Q: What chemical problem does this site pose for a binder?

A: The target, the C-terminal domain-containing protein of the ribosomal bL12 family from Planctomycetota, offers a small, mostly helical patch of leucine and isoleucine among positively charged side chains. A binder must cover the greasy part while accommodating the charges. All structures and outcomes here are computed, not measured.

Q: The target sequence is: MRRSPVVRDDSRLERKLDLLLNHLQIGMNEGVNDRIRELMKSGDKLGAIKLYRERTGAGLKEAKDYVEQLSE

The starting binder, 93 residues long, is: SPNEIFRLIFIANGRIVRVETDDLDELMDILRDLFRRNGVDASEDAVLKVALVIDDNPNVDVIVTLPDGSRVRVKVVRKGNTKIVTLTILPPQ

Predicted complex (target, then binder):
């Protein structure tokens, strides 16, 4: 007796998962960006850089460039 | 932008250490090691605070108070593409 191979054929589900994950990532990024802007506006550049590095794992140069560009 | 050179002169406990780097993240690693070796607050907050003073300023001479209360004199002088950075660990108050 031979078992038939299992075939996955629901690419529609995989597409929906990808779209949902991308949407969640976009929403989380907008919340972080809003908080970074608040920190920069209050003069807390150190806090803004720490927040970005915490969430992204970025190095200092990347984080500094990002928060400066975002607040302009 | 182009790689700015950091020429670091670190003064602590009667010793002087000279290090050069053109990489801001390497500068943070150097600061962390120097602070740790010299009994200074080497936490990420402390190191990040000093690195930002260095990177943000072409000409400065200030005392930075670290989270543990340690005081570091940070002097930056830019000459062309090089920042000459003198860091002096100050005695306890």
């Amino acid at each position: 007796m031979r078992r038939s191979p299992v075939v996955r054929d629901d690419s529609r589900l995989e597409r929906k998962l990808d779209l949902l994950l991308n949407h969640l990532q976009i929403g989380m990024n907008e919340g972080v960006n809003d908080r970074i802007r608040e920190l920069m506006k209050s003069g807390d550049k150190l806090g803004a850089i720490k927040l970005y590095r915490e969430r992204t794992g970025a190095g200092l140069k990347e984080a500094k460039d990002y928060v400066e560009q975002l607040s302009e | 932008s182009p790689n700015e050179i950091f020429r670091l002169i670190f003064i602590a406990n009667g010793r002087i250490v000279r290090v050069e780097t053109d990489d801001l993240d390497e500068l943070m690693d150097i600061l962390r090691d120097l602070f740790r070796r010299n009994g200074v607050d080497a936490s990420e907050d402390a190191v990040l605070k000093v690195a930002l003073v260095i990177d943000d300023n072409p000409n400065v001479d200030v005392i930075v108070t670290l989270p543990d209360g340690s005081r570091v004199r940070v002097k930056v002088v830019r000459k062309g593409n090089t920042k000459i950075v003198t860091l002096t660990i100050l005695p306890p108050q």

Where do they meet?

A: The binder's first helix presents Leu24, Asp25 and Met28, and its second helix presents residues from Glu44 to Asp56. They face the target's Leu46, Ile49 and Leu60 and the surrounding charges. Every mutation is in the binder, and each candidate is made from and compared with the working design, the best so far.

Q: Binder Asp25 touches target Gly59 and Leu60, hydrogen-bonding to the Leu60 backbone, while Asp55 forms a salt bridge with target Lys64. Does Asp25Ala + Asp55Ser give firmer predicted binding?

A: No, far weaker, with no reliable placement on the target. Both carboxylates disappear, and either loss could be responsible.

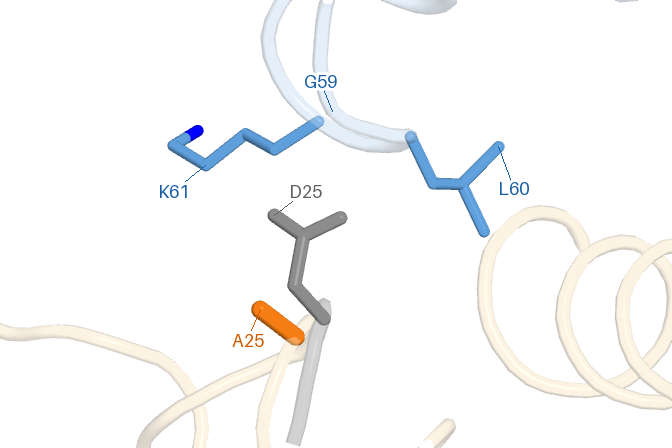
Asp25Ala near target Gly59, Leu60 and Lys61, with the old side chain gray, the new one orange and the target blue. Only one of the repeated predictions is pictured each time, with dashes for its possible hydrogen bonds; only those that persist from model to model count as bonds in the text.

Q: Leu24 rests on target Leu60 and Lys61, and Leu52 on Leu46, Ile49 and Lys64. If we make Leu24Asn + Leu52Lys, do we lose predicted affinity?

A: Yes, it falls sharply, and the docking becomes uncertain. Polar groups probably cover the greasy patch poorly, and lysine adds charge near the target's lysines.

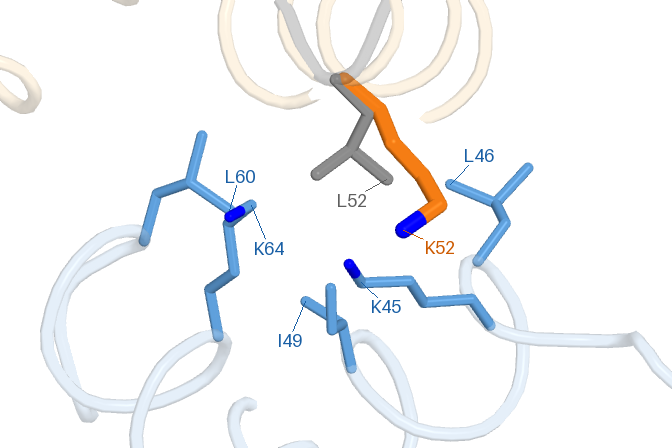
Leu52Lys, overlaid on the earlier pose, near target Leu46, Ile49 and Lys64.

Q: Glu44 pairs with target Arg53, and Asp25 holds the Leu60 backbone. Which way does Asp25Glu + Glu44Lys move predicted binding?

A: Steeply downward, leaving no dependable pose. Lysine may repel Arg53, and the longer glutamate may overshoot the backbone.

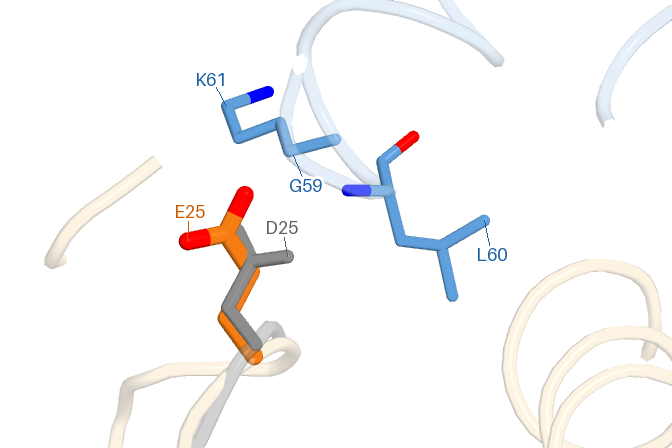
Asp25Glu, overlaid on the earlier pose, near target Gly59, Leu60 and Lys61.

Q: Ser1, in a loop, has no lasting target contact, while Leu52 covers target Leu46 and Ile49. Is Ser1Asp + Leu52Tyr harmful or helpful?

A: Harmful, the prediction suggests, and the binder's placement is unclear. Tyrosine is the likelier cause, since its rigid ring may not fit the leucine's space.

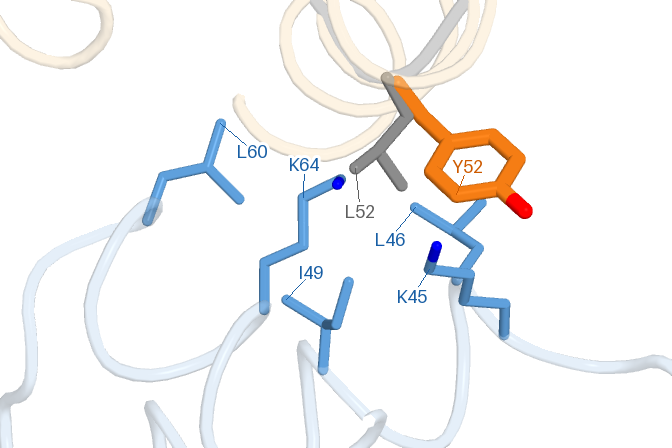
Leu52Tyr, overlaid on the earlier pose, near target Leu46, Ile49 and Lys64.

Q: Leu48 contacts target Leu46, Ile49, Lys50 and Leu60. Asp56 bridges Lys45 and Lys64 but lies near the target's negative Glu68. Does the Leu48Ile + Asp56Ala variant lose predicted affinity?

A: No, it is roughly preserved, and the working design stays. Ile48 touches only Leu46 and Leu60, and Ala56 makes no steady contact. However, binder Leu24 reaches target Lys64, and Asp25 adds a hydrogen bond to the Lys61 backbone. Those gains, and relief from Glu68, may offset the lost bridges.

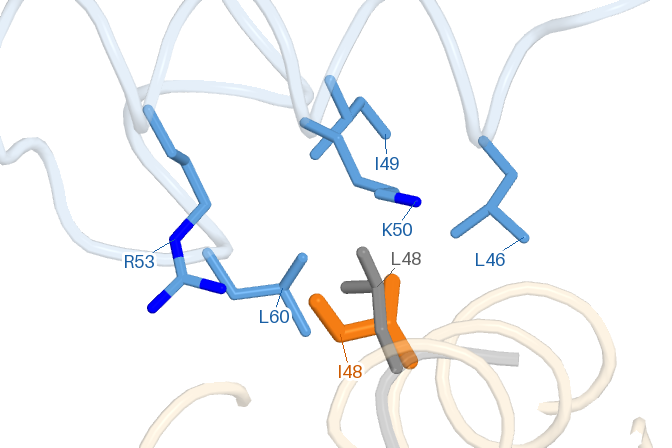
Leu48Ile near target Leu46, Ile49, Lys50 and Leu60.

Q: With Leu52 on target Leu46, Ile49 and Lys64, and Asp56 bridging lysines, does Leu52Met + Asp56Gly reduce predicted binding?

A: Yes, it does. Met52 touches Ile49 and Leu60, Gly56 loses the bridges, and binder Lys49 settles against target Leu46. Methionine may fit less snugly, or glycine may loosen the helix.

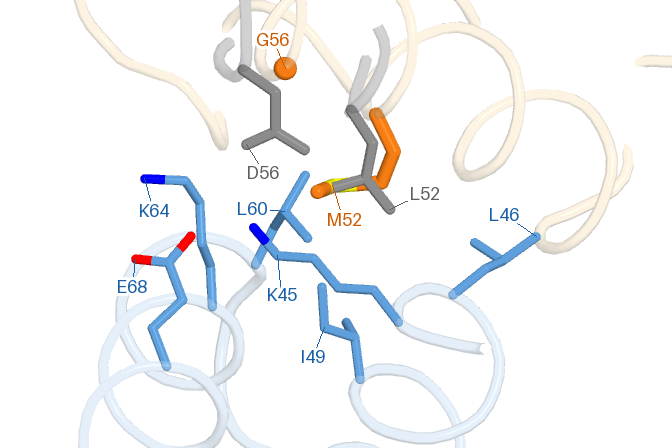
Leu52Met + Asp56Gly near target Lys45, Leu46, Ile49, Leu60 and Lys64.

Q: Arg7 lies on a strand without steady target contact, and Ala51, in the second helix, only grazes target Leu60. Is the target predicted to be held more firmly with Arg7Lys + Ala51Leu?

A: Yes, more firmly, and this becomes the working design. Leu51 packs against Leu60, plausibly filling a gap, while Lys7 stays off the interface. Binder Asp25 gains the bond to the target's Lys61 backbone, though Leu48 leaves target Ile49.

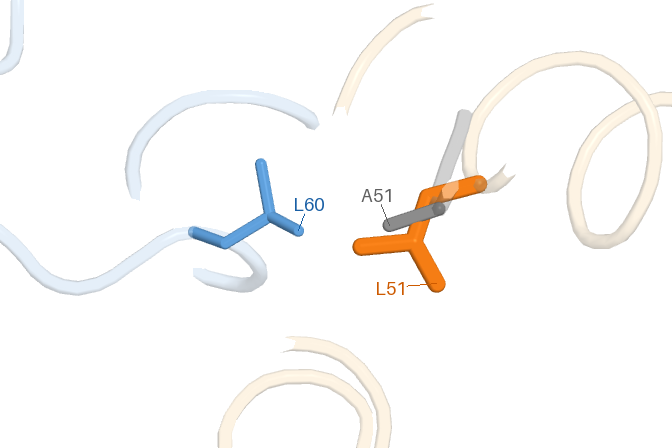
Ala51Leu beside target Leu60.

Q: Asp25 now bonds to the backbone of target Leu60 and Lys61, and Asp45 pairs with Lys50. If we make Asp25Leu + Asp45Trp, does predicted affinity suffer?

A: Yes, severely, and no convincing complex emerges. Leucine's side chain cannot hydrogen-bond, and tryptophan may crowd Lys50.

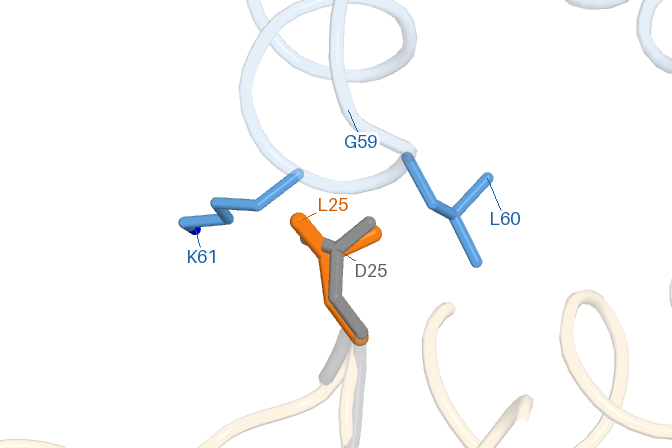
Asp25Leu, overlaid on the earlier pose, near target Gly59, Leu60 and Lys61.

Q: Asp55 and Asp56 both pair with target Lys64, and Asp56 also with Lys45. What direction does predicted binding take with Asp55Asn + Asp56Asn?

A: Sharply downward, without a trustworthy pose. The amides keep the shape but drop the charge, suggesting these lysines want some negative charge nearby.

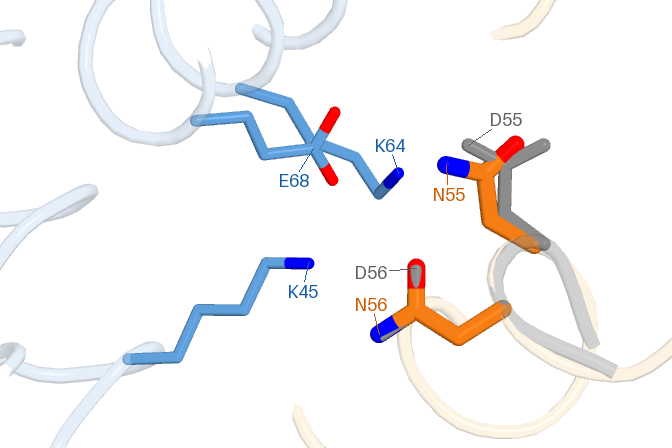
Asp55Asn + Asp56Asn, overlaid on the earlier pose, near target Lys45, Lys64 and Glu68.

Q: Binder Lys49 just brushes target Leu46, and Asp25 has its backbone bonds. Does Asp25His + Lys49Tyr harm or help?

A: It is predicted to harm greatly, leaving the docking unresolved. Every Asp25 replacement has fared badly, though always alongside another mutation. A short carboxylate probably suits the backbone NH groups where the target's Leu60 begins a helix.

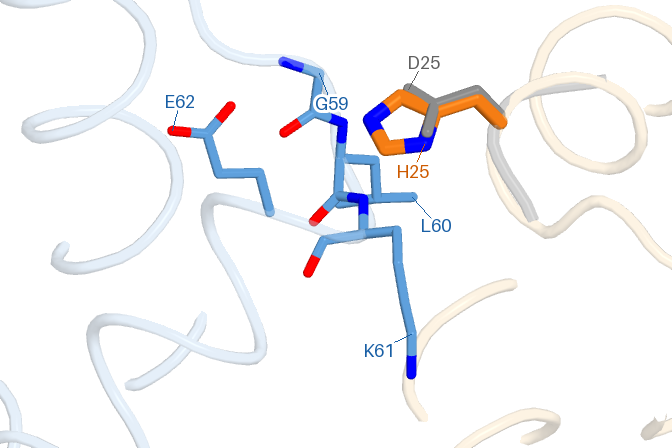
Asp25His, overlaid on the earlier pose, near target Gly59, Leu60, Lys61 and Glu62.

Q: Asp45 and Asp55 form salt bridges with target Lys50 and Lys64, respectively. Does the Asp45Thr + Asp55Ala variant lose predicted affinity?

A: No, it gains, and becomes the working design. Thr45 hydrogen-bonds to Lys50, and Ala55 still leans on Lys64. Exposed salt bridges often contribute little, and binder Asp56 remains to partner Lys64. Alanine may also steady the helix.

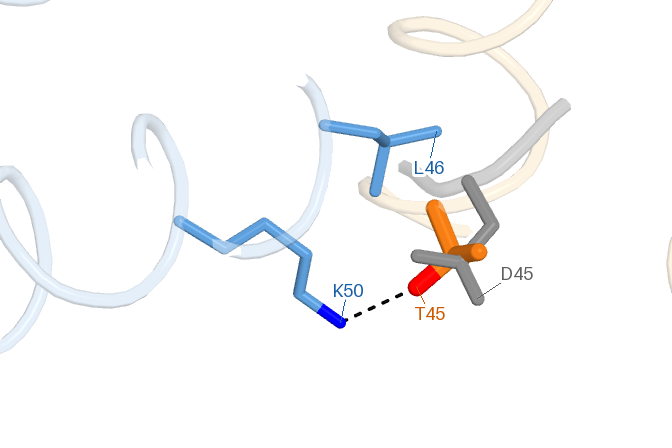
Asp45Thr near target Leu46 and Lys50.

Q: Leu48 touches target Leu46, Lys50 and Leu60, and Leu51 also meets Leu60. Does Leu48Gln + Leu51Phe reduce predicted binding?

A: Yes, drastically, with no settled placement. Glutamine brings a polar amide into the greasy center, and phenylalanine may be too bulky.

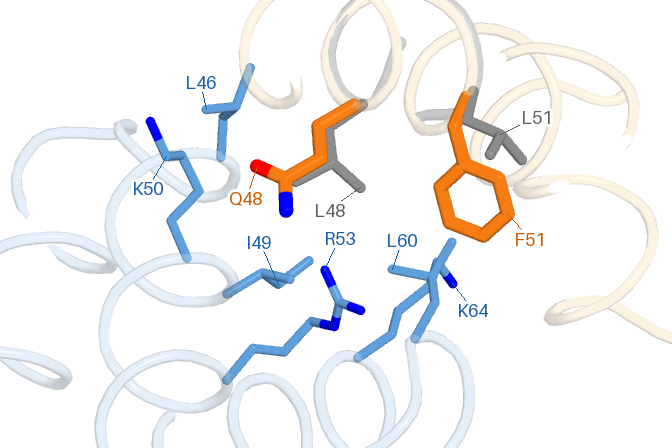
Leu48Gln + Leu51Phe, overlaid on the earlier pose, near target Leu46, Lys50 and Leu60.

Q: Asn13, in a loop, and Arg36, in the first helix, lack steady target contacts, while Leu51 rests on target Leu60. Does Asn13Asp + Arg36Lys + Leu51Ala firm up predicted binding?

A: No, it weakens it. Asp13 and Lys36 stay off the interface, and Ala51 hardly reaches Leu60. Binder Leu48 regains target Ile49, but Asp25 loses its Lys61 bond and Leu52 its Lys64 contact. This largely mirrors the earlier gain, supporting leucine at 51.

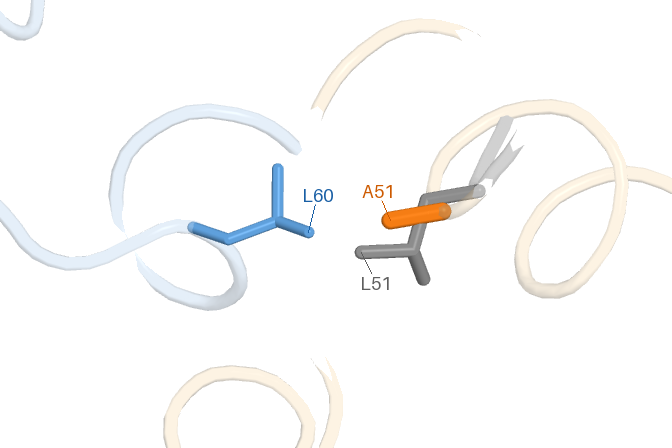
Leu51Ala beside target Leu60.

Q: Leu48 and Leu51 both press on target Leu60. If we make Leu48Tyr + Leu51Tyr, is predicted affinity lost?

A: Yes, it drops heavily, and the pose is doubtful. Two large rings probably overfill this space.

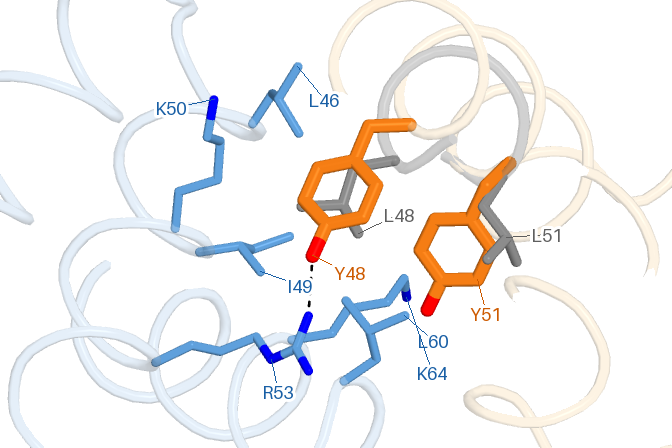
Leu48Tyr + Leu51Tyr near target Leu46, Ile49, Lys50 and Leu60.

Q: Phe35, in the first helix, has no steady target contact. Leu48 touches target Leu46, Lys50 and Leu60, and Lys49 now rests on Leu46. Which way does Phe35Leu + Leu48Ile + Lys49Met shift predicted binding?

A: Upward, giving a new working design. Ile48 contacts Leu46 and Leu60, Met49 lies on Leu46, and Leu35 stays off the interface. Methionine may help by keeping a long side chain without positive charge, but the contributions cannot be separated.

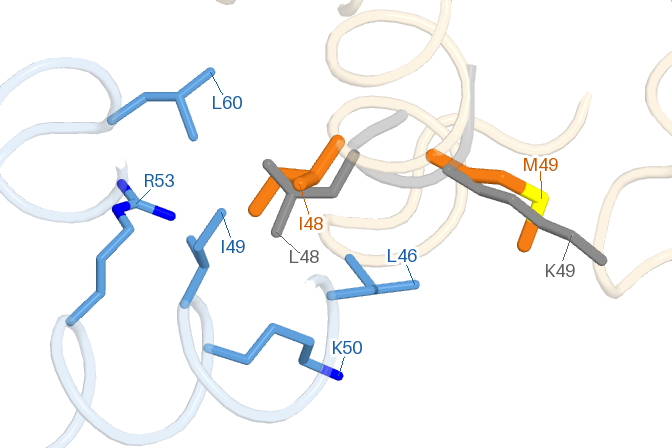
Leu48Ile + Lys49Met near target Leu46, Lys50 and Leu60.

Q: Ile48 sits on target Leu46 and Leu60, while Ile84, on a strand, has no lasting target contact. Is Ile48Leu + Ile84Thr harmful or helpful?

A: Very harmful, by prediction. Leu48 adds a Lys50 contact, while binder Glu44 stops packing against that lysine. Thr84 remains off the interface, but could disturb the binder's fold.

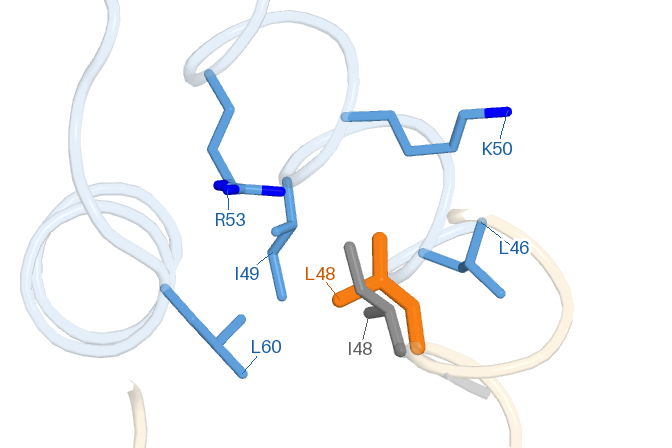
Ile48Leu near target Leu46, Lys50 and Leu60.

Q: Arg18, also on a strand, makes no steady target contact. With Ile48 on target Leu46 and Leu60, does the Arg18Glu + Ile48Leu variant lose predicted affinity?

A: Yes, a great deal. Leu48 again adds Lys50, and Glu18 stays clear of the target. The repeated drop suggests that this design prefers isoleucine at 48, although earlier designs accommodate leucine. The contacts do not explain why.

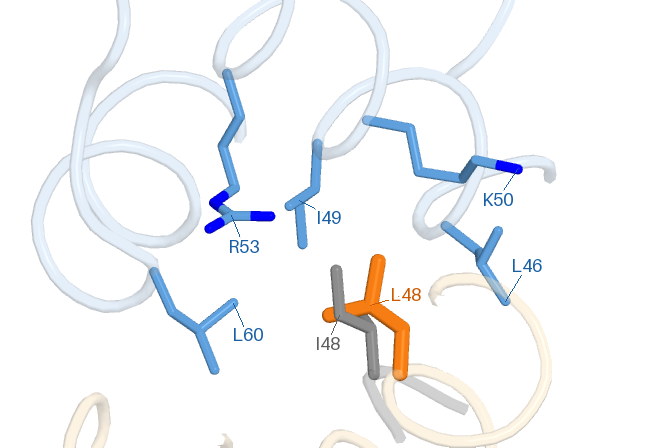
Ile48Leu near target Leu46, Ile49, Lys50 and Leu60.

Q: Which design comes out best?

A: The one carrying Arg7Lys + Phe35Leu + Asp45Thr + Leu48Ile + Lys49Met + Ala51Leu + Asp55Ala. It is predicted to bind far better than the start, with a confidently modelled interface.

Its sequence is: SPNEIFKLIFIANGRIVRVETDDLDELMDILRDLLRRNGVDASETAVIMVLLVIADNPNVDVIVTLPDGSRVRVKVVRKGNTKIVTLTILPPQ

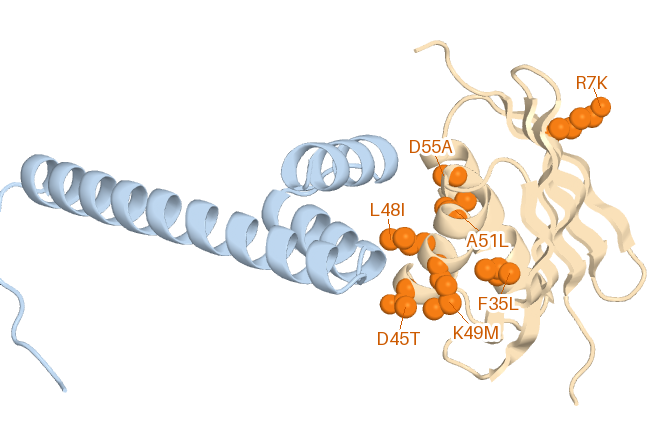
The final complex, with the target pale blue, the binder pale orange and side chains that differ from the start as orange spheres.

Q: What does this target want from a binder?

A: The predictions favor medium-sized, nonaromatic hydrophobic side chains over target Leu46, Ile49 and Leu60, supplied by binder Leu24, Met28, Ile48, Met49, Leu51 and Leu52. They favor Asp25 against the backbone of target Leu60 and Lys61. At the rim, the best design keeps Glu44 for target Arg53 and Asp56 for Lys45 and Lys64, while small neutral residues suffice at binder positions 45 and 55.

Since mutations come in groups, the cautions are inferences. The predictions disfavor replacing Asp25, putting rings or polar groups at 48 or 52, putting rings or alanine at 51, facing the target's positive charges with lysine, and neutralizing both 55 and 56.